# Nanobody mutations against a Moraxella DUF402 protein

The target is the DUF402 domain-containing protein of Moraxella catarrhalis.

Target sequence: MIVKFIARNNQYNDWLIKDKLYIVLDIYFNFYDKKIEIVVKSEDNHTPYVFDLSDFEIINSDLPQNWNFILHDNESVSLRPKEFLNEFWEEFHDGNPEYEKIFWDVYRKLEEFYIAQALFL

Starting nanobody, numbered sequentially along the chain: QVQLVESGGGLVQAGGSLRLSCAVSGRTSSINIMGWFRQAPGKEREFVAGINWKDGDTYVADSAKGRFTISRDNAKNSVYLQMDSLKPEDTALYYCAAALFGMPFGNFRPSRADYWGQGTQVTVSS

In silico complex, binder last:
């Protein structure tokens, strides 16, 4: 999924640039809070952060075929790349170099997927 | 793989002060944001204060602004909530929480926490 950040105010100035396109890395359907939340690679040293989808315009709604549906213990739902299953985000945030490499390999594959559709320019 | 243990709750008179502590253990380097939440009887759990675990930036909810302060001690892997000018309305079970992802503090909801403590009771008598 490709989204455009809609800057309604200066709420996210340290992390996102107004009208810039971002590749969605993970989607969380929060049924308790009635929110859809996304992970994008931020402007803050490329750190993946969580944001509300409502702060973005969806530009491309396509997902690659290797994305998996996850039902969490709290009955919330995630959609994410297969490589990001299990302990991936914990290992990545812990700074494990193997998991950082996996992150960048997946990120490049996502870029290639949307470039091939001529939608990420 | 992260454990959180709260302490420092108790009974206090209105206008008094308490300091809550949250000891953090396990894979503490994987955490990006921590905070305090509270739950009064018959109410939903609400955000009180948050701290960016990496850089120390803080935020306090409007209901506690000017009265509560969140801080950290990196050497002890601990987060503190200093509560001043306590009111009967502050009576609640206080929870320490941590999340793997960073986020704007206004988006730090109970559903975003990956780890929870057991809670510590704060009771403010009138």

All structures here are predicted, and every outcome is computed from their interfaces rather than measured.

## Trial 1

Ser29Gly + Leu100Pro + Arg109Glu + Ser111Thr ranks far lower than its parent, the starting nanobody. The variant cannot be placed reliably. In the parent, CDR3 Arg109 forms salt bridges with target Glu37 and Asp52, so a glutamate there probably meets repulsion.

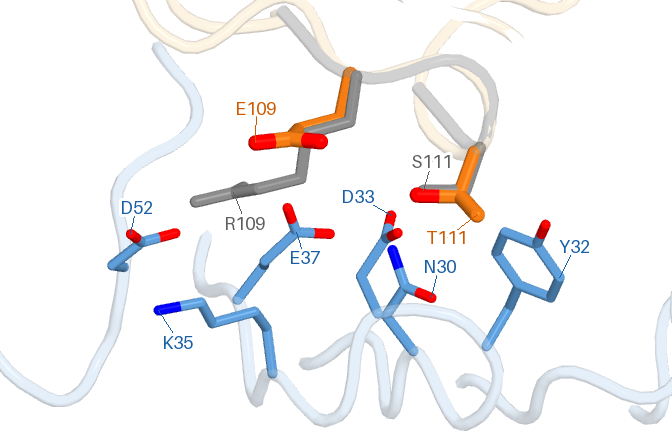
Arg109Glu and Ser111Thr laid onto the parent's pose near target Asp33, Glu37 and Asp52, with old side chains gray, new ones orange and target residues blue. Dashes in these pictures mark polar contacts in a single prediction; only those that persist from model to model count as bonds in the text.

## Trial 2

With Phe101Tyr + Gly102Asp + Asn107Ala, predicted affinity decreases sharply. No dependable complex emerges. The parent's Phe101 rests in a largely nonpolar patch including target Val39, Val50 and Trp89, which may disfavor a hydroxyl. Alanine also cannot reproduce Asn107's hydrogen bond to target Tyr12.

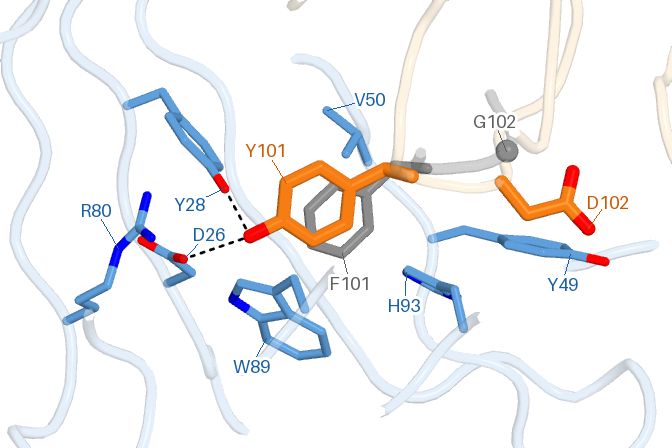
Phe101Tyr and Gly102Asp with target Tyr49, Val50, Trp89 and His93.

## Trial 3

Arg27Tyr + Asn32Ile + Asn107Ser + Arg112Lys is predicted to bind much worse. Its pose is uncertain, but lost polar contacts in CDR1 are plausible causes. Tyrosine cannot keep Arg27's salt bridges to target Glu91 and Asp94, nor isoleucine Asn32's hydrogen bond to target His93.

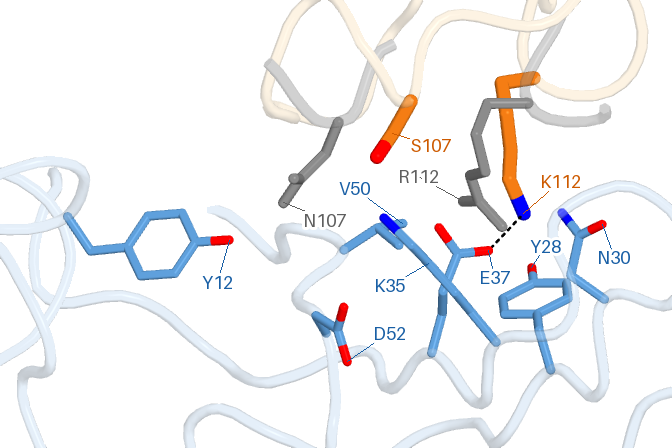
Arg112Lys and Asn107Ser with target Tyr12, Glu37 and Val50.

## Trial 4

Ser29Gly + Ser30Ala + Gly102Leu ranks higher and becomes the parent. In CDR3, Leu102 keeps the backbone-to-backbone hydrogen bond with target Val50 and adds a side chain against target Tyr49. In CDR1, Gly29 gives up a hydrogen bond to target Asp94, while residue 30 shifts its contact from Asp94 to Glu90. Covering the tyrosine ring may explain the gain, though no mutation is tested alone.

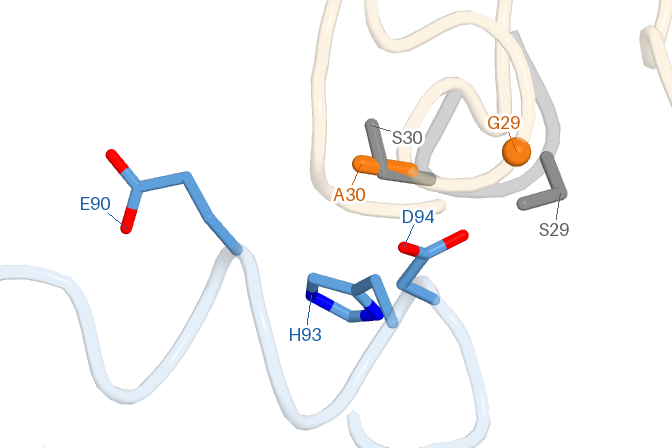
Ser30Ala and Ser29Gly with target Glu90, His93 and Asp94.

## Trial 5

The modelled interaction gets much weaker with Leu100Phe + Leu102Pro + Arg109His + Arg112Ser. The variant has no trustworthy placement. Both parental arginines pair with target Glu37, and Arg109 also with Asp52, so their removal probably leaves these acids without partners.

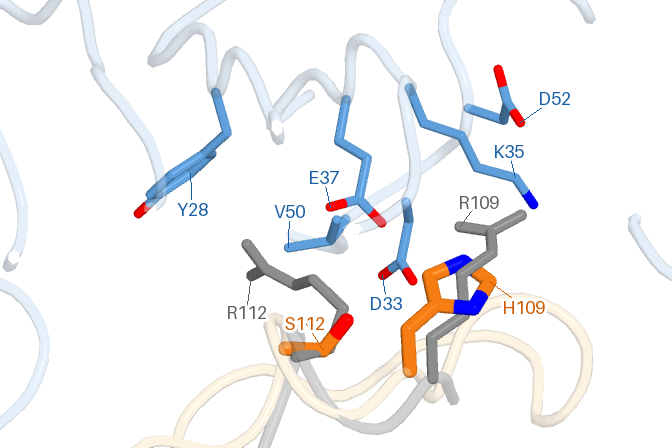
Arg109His and Arg112Ser with target Lys35, Glu37 and Asp52.

## Trial 6

Thr58Ser + Ala99Ser + Leu102Pro ranks far below the parent. Binder positions 58 and 99 make no consistent contact before or after. Pro102 lies against target Thr47 and Tyr49 but loses the backbone bond to Val50. Proline has no amide hydrogen and restricts the backbone, which likely spoils pairing with this target strand.

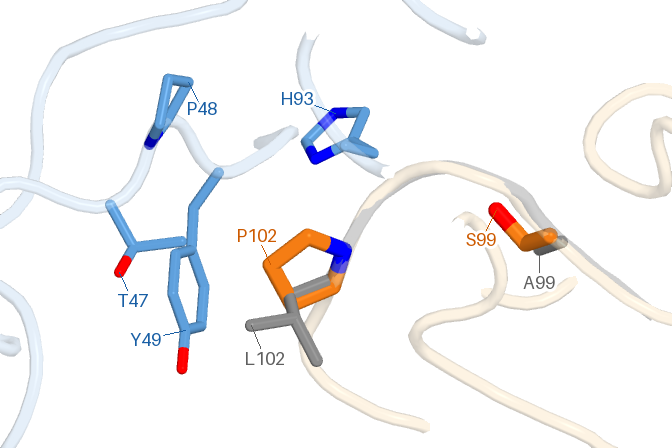
Leu102Pro and Ala99Ser with target Thr47, Pro48 and Tyr49.

## Trial 7

Asn32Arg + Phe101Tyr + Leu102Trp greatly decreases predicted affinity. Without a reliable pose, the cause is tentative. All three side chains grow, and they may crowd a region where the parent already meets target Tyr49, Trp89 and His93.

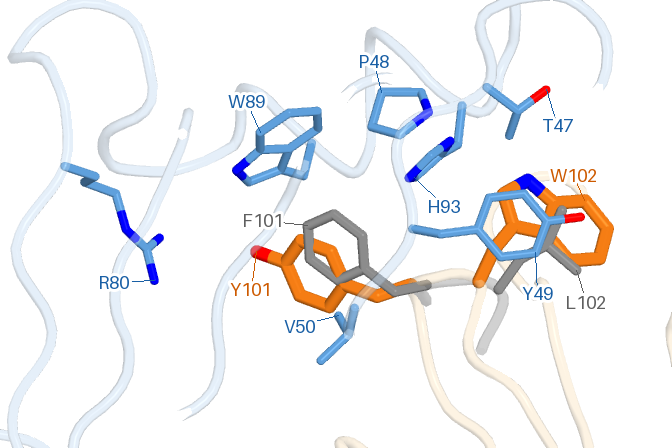
Phe101Tyr and Leu102Trp with target Tyr49, Val50, Trp89 and His93.

## Trial 8

Asn32Glu + Lys54Met + Leu100Phe is predicted to bind far worse. Glu32 still touches target His93 but loses the hydrogen bond, and Met54 in CDR2 loses lysine's bond to the His93 backbone. Phe100 keeps leucine's contacts. The lost bonds, plus a more negative binder beside an acidic target helix, are therefore the likelier causes.

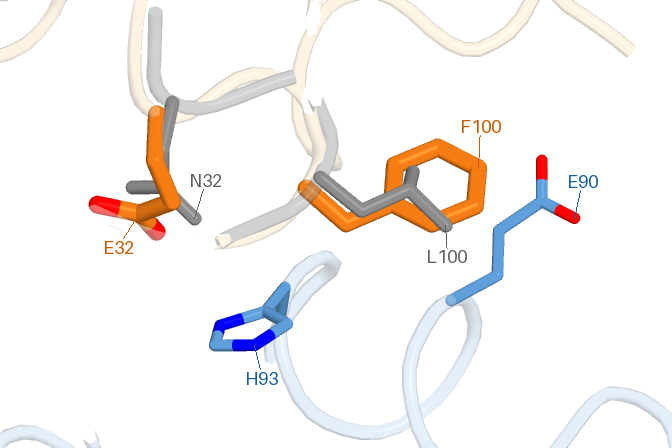
Leu100Phe and Asn32Glu with target Glu90 and His93.

## Trial 9

Ala30Ser + Phe101Lys + Ser111Arg + Arg112Tyr makes the modelled interaction far weaker. The binding geometry is unresolved. Lys101 would bring a charge into the target's nonpolar patch, probably at a high desolvation cost, and Tyr112 cannot form arginine's salt bridge to target Glu37.

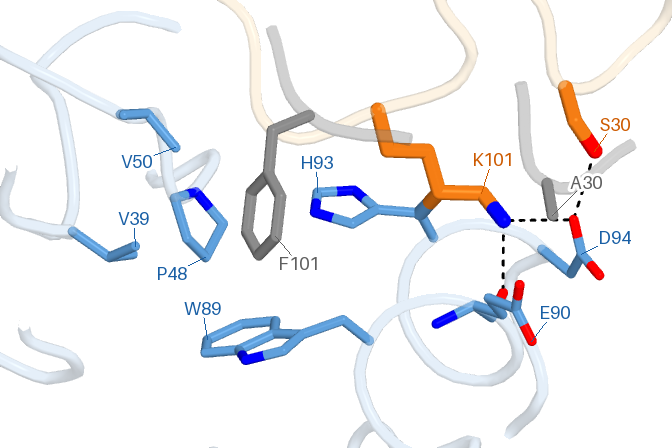
Phe101Lys and Ala30Ser with target Val39, Val50, Trp89 and Glu90.

## Trial 10

Predicted affinity decreases steeply with Phe101Arg + Pro104Ile + Arg109Asn. Again the pose is unreliable, and again a charge at binder position 101 accompanies the loss of a salt-bridging arginine. Replacing Pro104 may also disturb its fit against the rings of target Tyr12, Trp15 and Phe51.

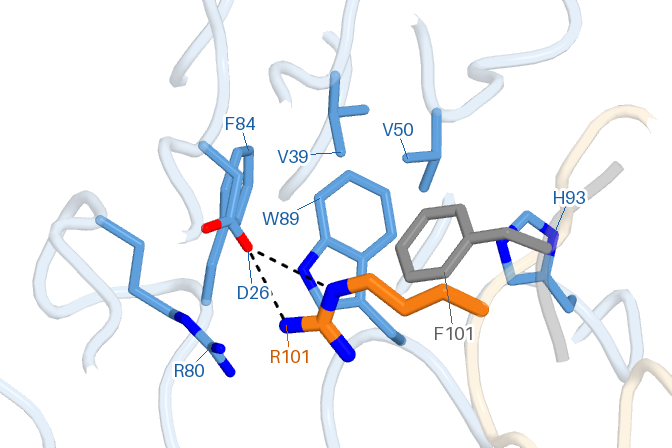
Phe101Arg with target Val39, Val50, Trp89 and His93.

## Trial 11

Leu100Met + Phe101Met + Leu102Ser + Ser111Gly is predicted to bind far better, and all four mutations carry forward. Met100 stays against target Glu90 and Met101 against Val39, Val50 and Trp89, though both lose contact with His93. Ser102 preserves leucine's contacts. Where Ser111 bonded to target Asn30 and Asp33, Gly111 bonds through its backbone to Tyr28 and Asp33.

Elsewhere, binder Pro110 now meets target Tyr32, Asn107 bonds to target Asp52, and Asn32 settles against target His93. Flexible glycine and methionine may let CDR3 seat more closely, but the credit belongs to the set.

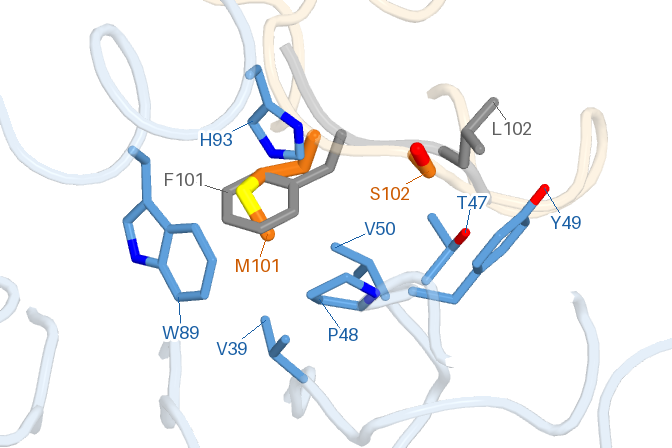
Phe101Met and Leu102Ser with target Val39, Tyr49, Val50 and Trp89.

## Trial 12

Arg27His + Gly29Arg + Arg109Pro + Gly111Leu ranks much lower. The nanobody adopts a different pose, in which His27, Arg29 and Pro109 only graze the target and Leu111 has no lasting contact. Losing the salt bridges of both Arg27 and Arg109 probably removes the anchors of the earlier orientation.

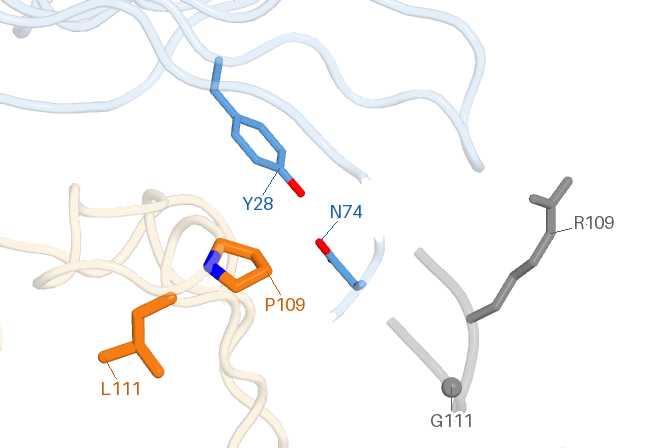
Arg109Pro and Gly111Leu near target Tyr28 and Asn74, with the parent laid onto the new pose.

## Trial 13

With Asn32Ser + Met100Ile + Ser102Leu, predicted affinity increases, making this the parent. Ile100 reaches target Trp89 as well as Glu90, Ser32 keeps the hydrogen bond to target His93, and Leu102 retains its contacts with target Tyr49 and Val50. Binder Lys54 gains a bond to the His93 backbone, while Asn107 loses its bond to target Asp52. Better hydrophobic packing against the aromatic rings plausibly outweighs that loss.

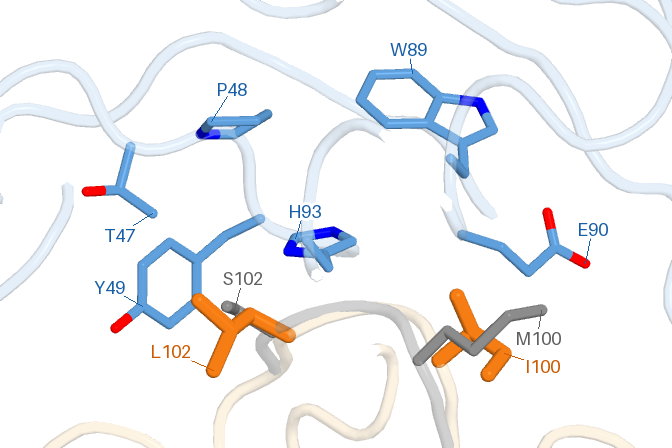
Ser102Leu and Met100Ile with target Tyr49, Trp89 and Glu90.

## Trial 14

The modelled interaction gets weaker with Ile33Thr + Asp57Ser + Gly111Ser. Binder positions 33 and 57 have no persistent contact in either form. Ser111 bonds to target Asn30 and Asp33, but glycine's bond to Tyr28 disappears. Binder Pro110 and Arg112 also lose their packing with target Tyr32 and Tyr28, respectively, suggesting that glycine helps position its neighbors.

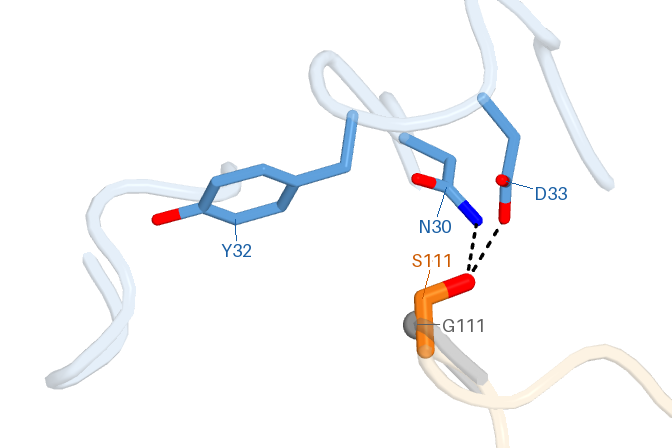
Gly111Ser with target Asn30, Tyr32 and Asp33.

## Trial 15

Ile100Pro + Met101Phe + Pro104Leu + Pro110Leu ranks far lower. No convincing pose is found. Earlier parents accommodate Phe101, so suspicion falls on adding one proline and removing two, which could reshape CDR3 where it meets the target's aromatic residues.

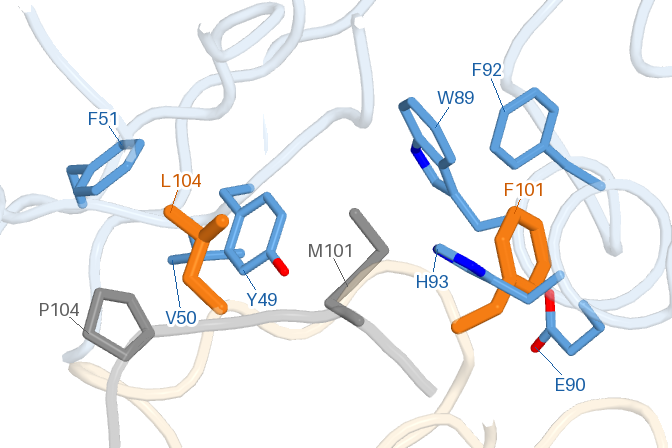
Met101Phe and Pro104Leu laid onto the parent's pose near target Val50, Phe51 and Trp89.

## Trial 16

Ile100Leu + Pro110Ala + Gly111Ser brings a large decrease in predicted affinity. Leu100 no longer reaches target Trp89, and Ala110 leaves target Tyr32, which Ser111 now touches. In CDR1, Arg27 loses packing with target Glu90 and Glu91, and Ser32 its bond to His93. Small CDR3 changes seem able to loosen a neighboring loop.

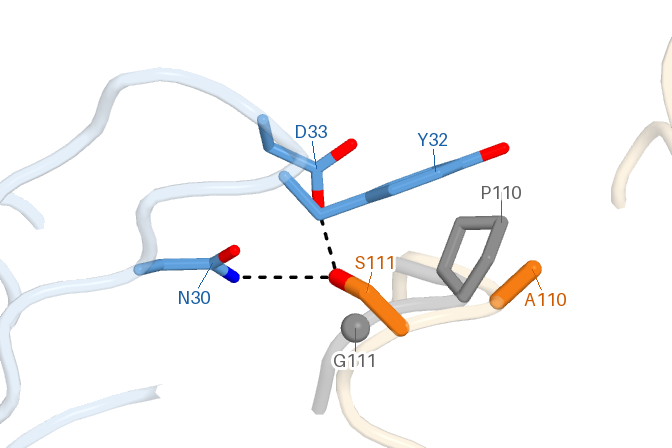
Gly111Ser and Pro110Ala with target Asn30, Tyr32 and Asp33.

## Trial 17

Arg27Phe + Gly29Gln + Met101Leu is predicted to bind much worse. Phe27 lies against the target helix but cannot replace arginine's salt bridges to Glu87, Glu91 and Asp94, probably the main cost. Gln29, like glycine, only skims the surface. Leu101 trades target Val39 for His93, and binder Ser32 loses its bond to that histidine.

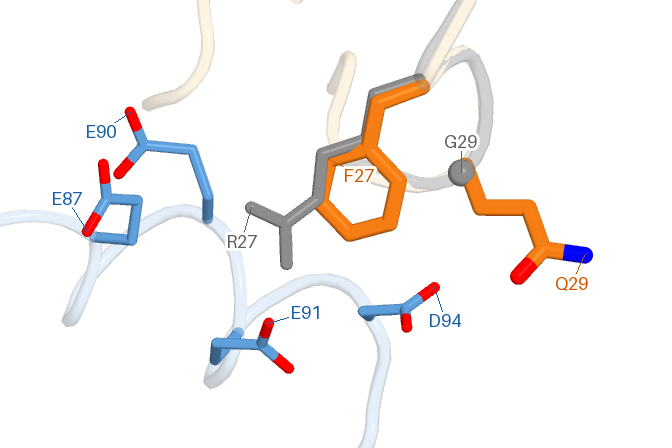
Arg27Phe and Gly29Gln with target Glu87, Glu90, Glu91 and Asp94.

## Trial 18

Leu102Asn + Arg109Lys + Pro110Glu + Gly111His ranks lower than the parent. Asn102 adds a hydrogen bond to target Tyr49, and His111 bonds to target Asn30 and Glu37. However, Lys109 loses the salt bridges while remaining near the target's positive Lys35, and Glu110 loses target Tyr32. The new hydrogen bonds apparently do not compensate.

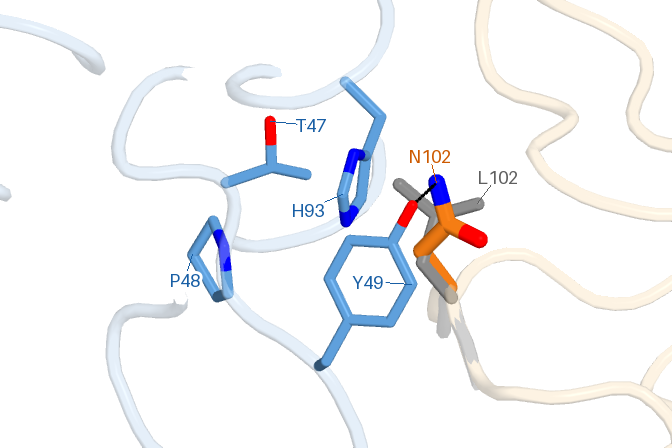
Leu102Asn with target Thr47, Pro48, Tyr49 and His93.

## What the predictions favor

The best design comes from trial 13 and is predicted to bind far better than the start. It carries Ser29Gly + Ser30Ala + Asn32Ser + Leu100Ile + Phe101Met + Gly102Leu + Ser111Gly.

Final sequence: QVQLVESGGGLVQAGGSLRLSCAVSGRTGAISIMGWFRQAPGKEREFVAGINWKDGDTYVADSAKGRFTISRDNAKNSVYLQMDSLKPEDTALYYCAAAIMLMPFGNFRPGRADYWGQGTQVTVSS

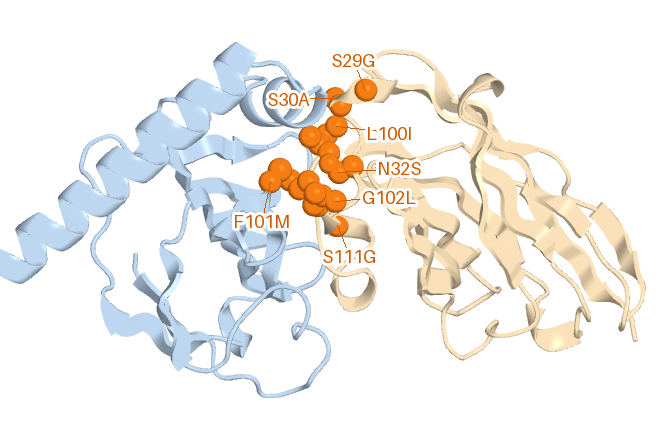
The final complex, with the target pale blue, the binder pale orange and side chains that differ from the start as orange spheres.

Because mutations always come in groups, preferences at single positions are inferences. The predictions favor a nonpolar center in CDR3: Ile100 against target Trp89, Met101 against target Val39, Val50 and Trp89, and a residue such as Leu102 that covers target Tyr49 while pairing with the Val50 backbone. Binder Pro104 and Pro110 meet aromatic rings, and Gly111 appears to help the loop settle.

Around this center, the predictions favor arginines facing acids: binder Arg27 for target Glu87, Glu91 and Asp94, Arg109 for Glu37 and Asp52, and Arg112 for Glu37. A small polar residue at binder position 32, together with Lys54, supplies hydrogen bonds to target His93.

They disfavor replacing those arginines, even with lysine, placing a charge or tyrosine at 101, introducing proline at 100 or 102, and removing proline from 104 or 110.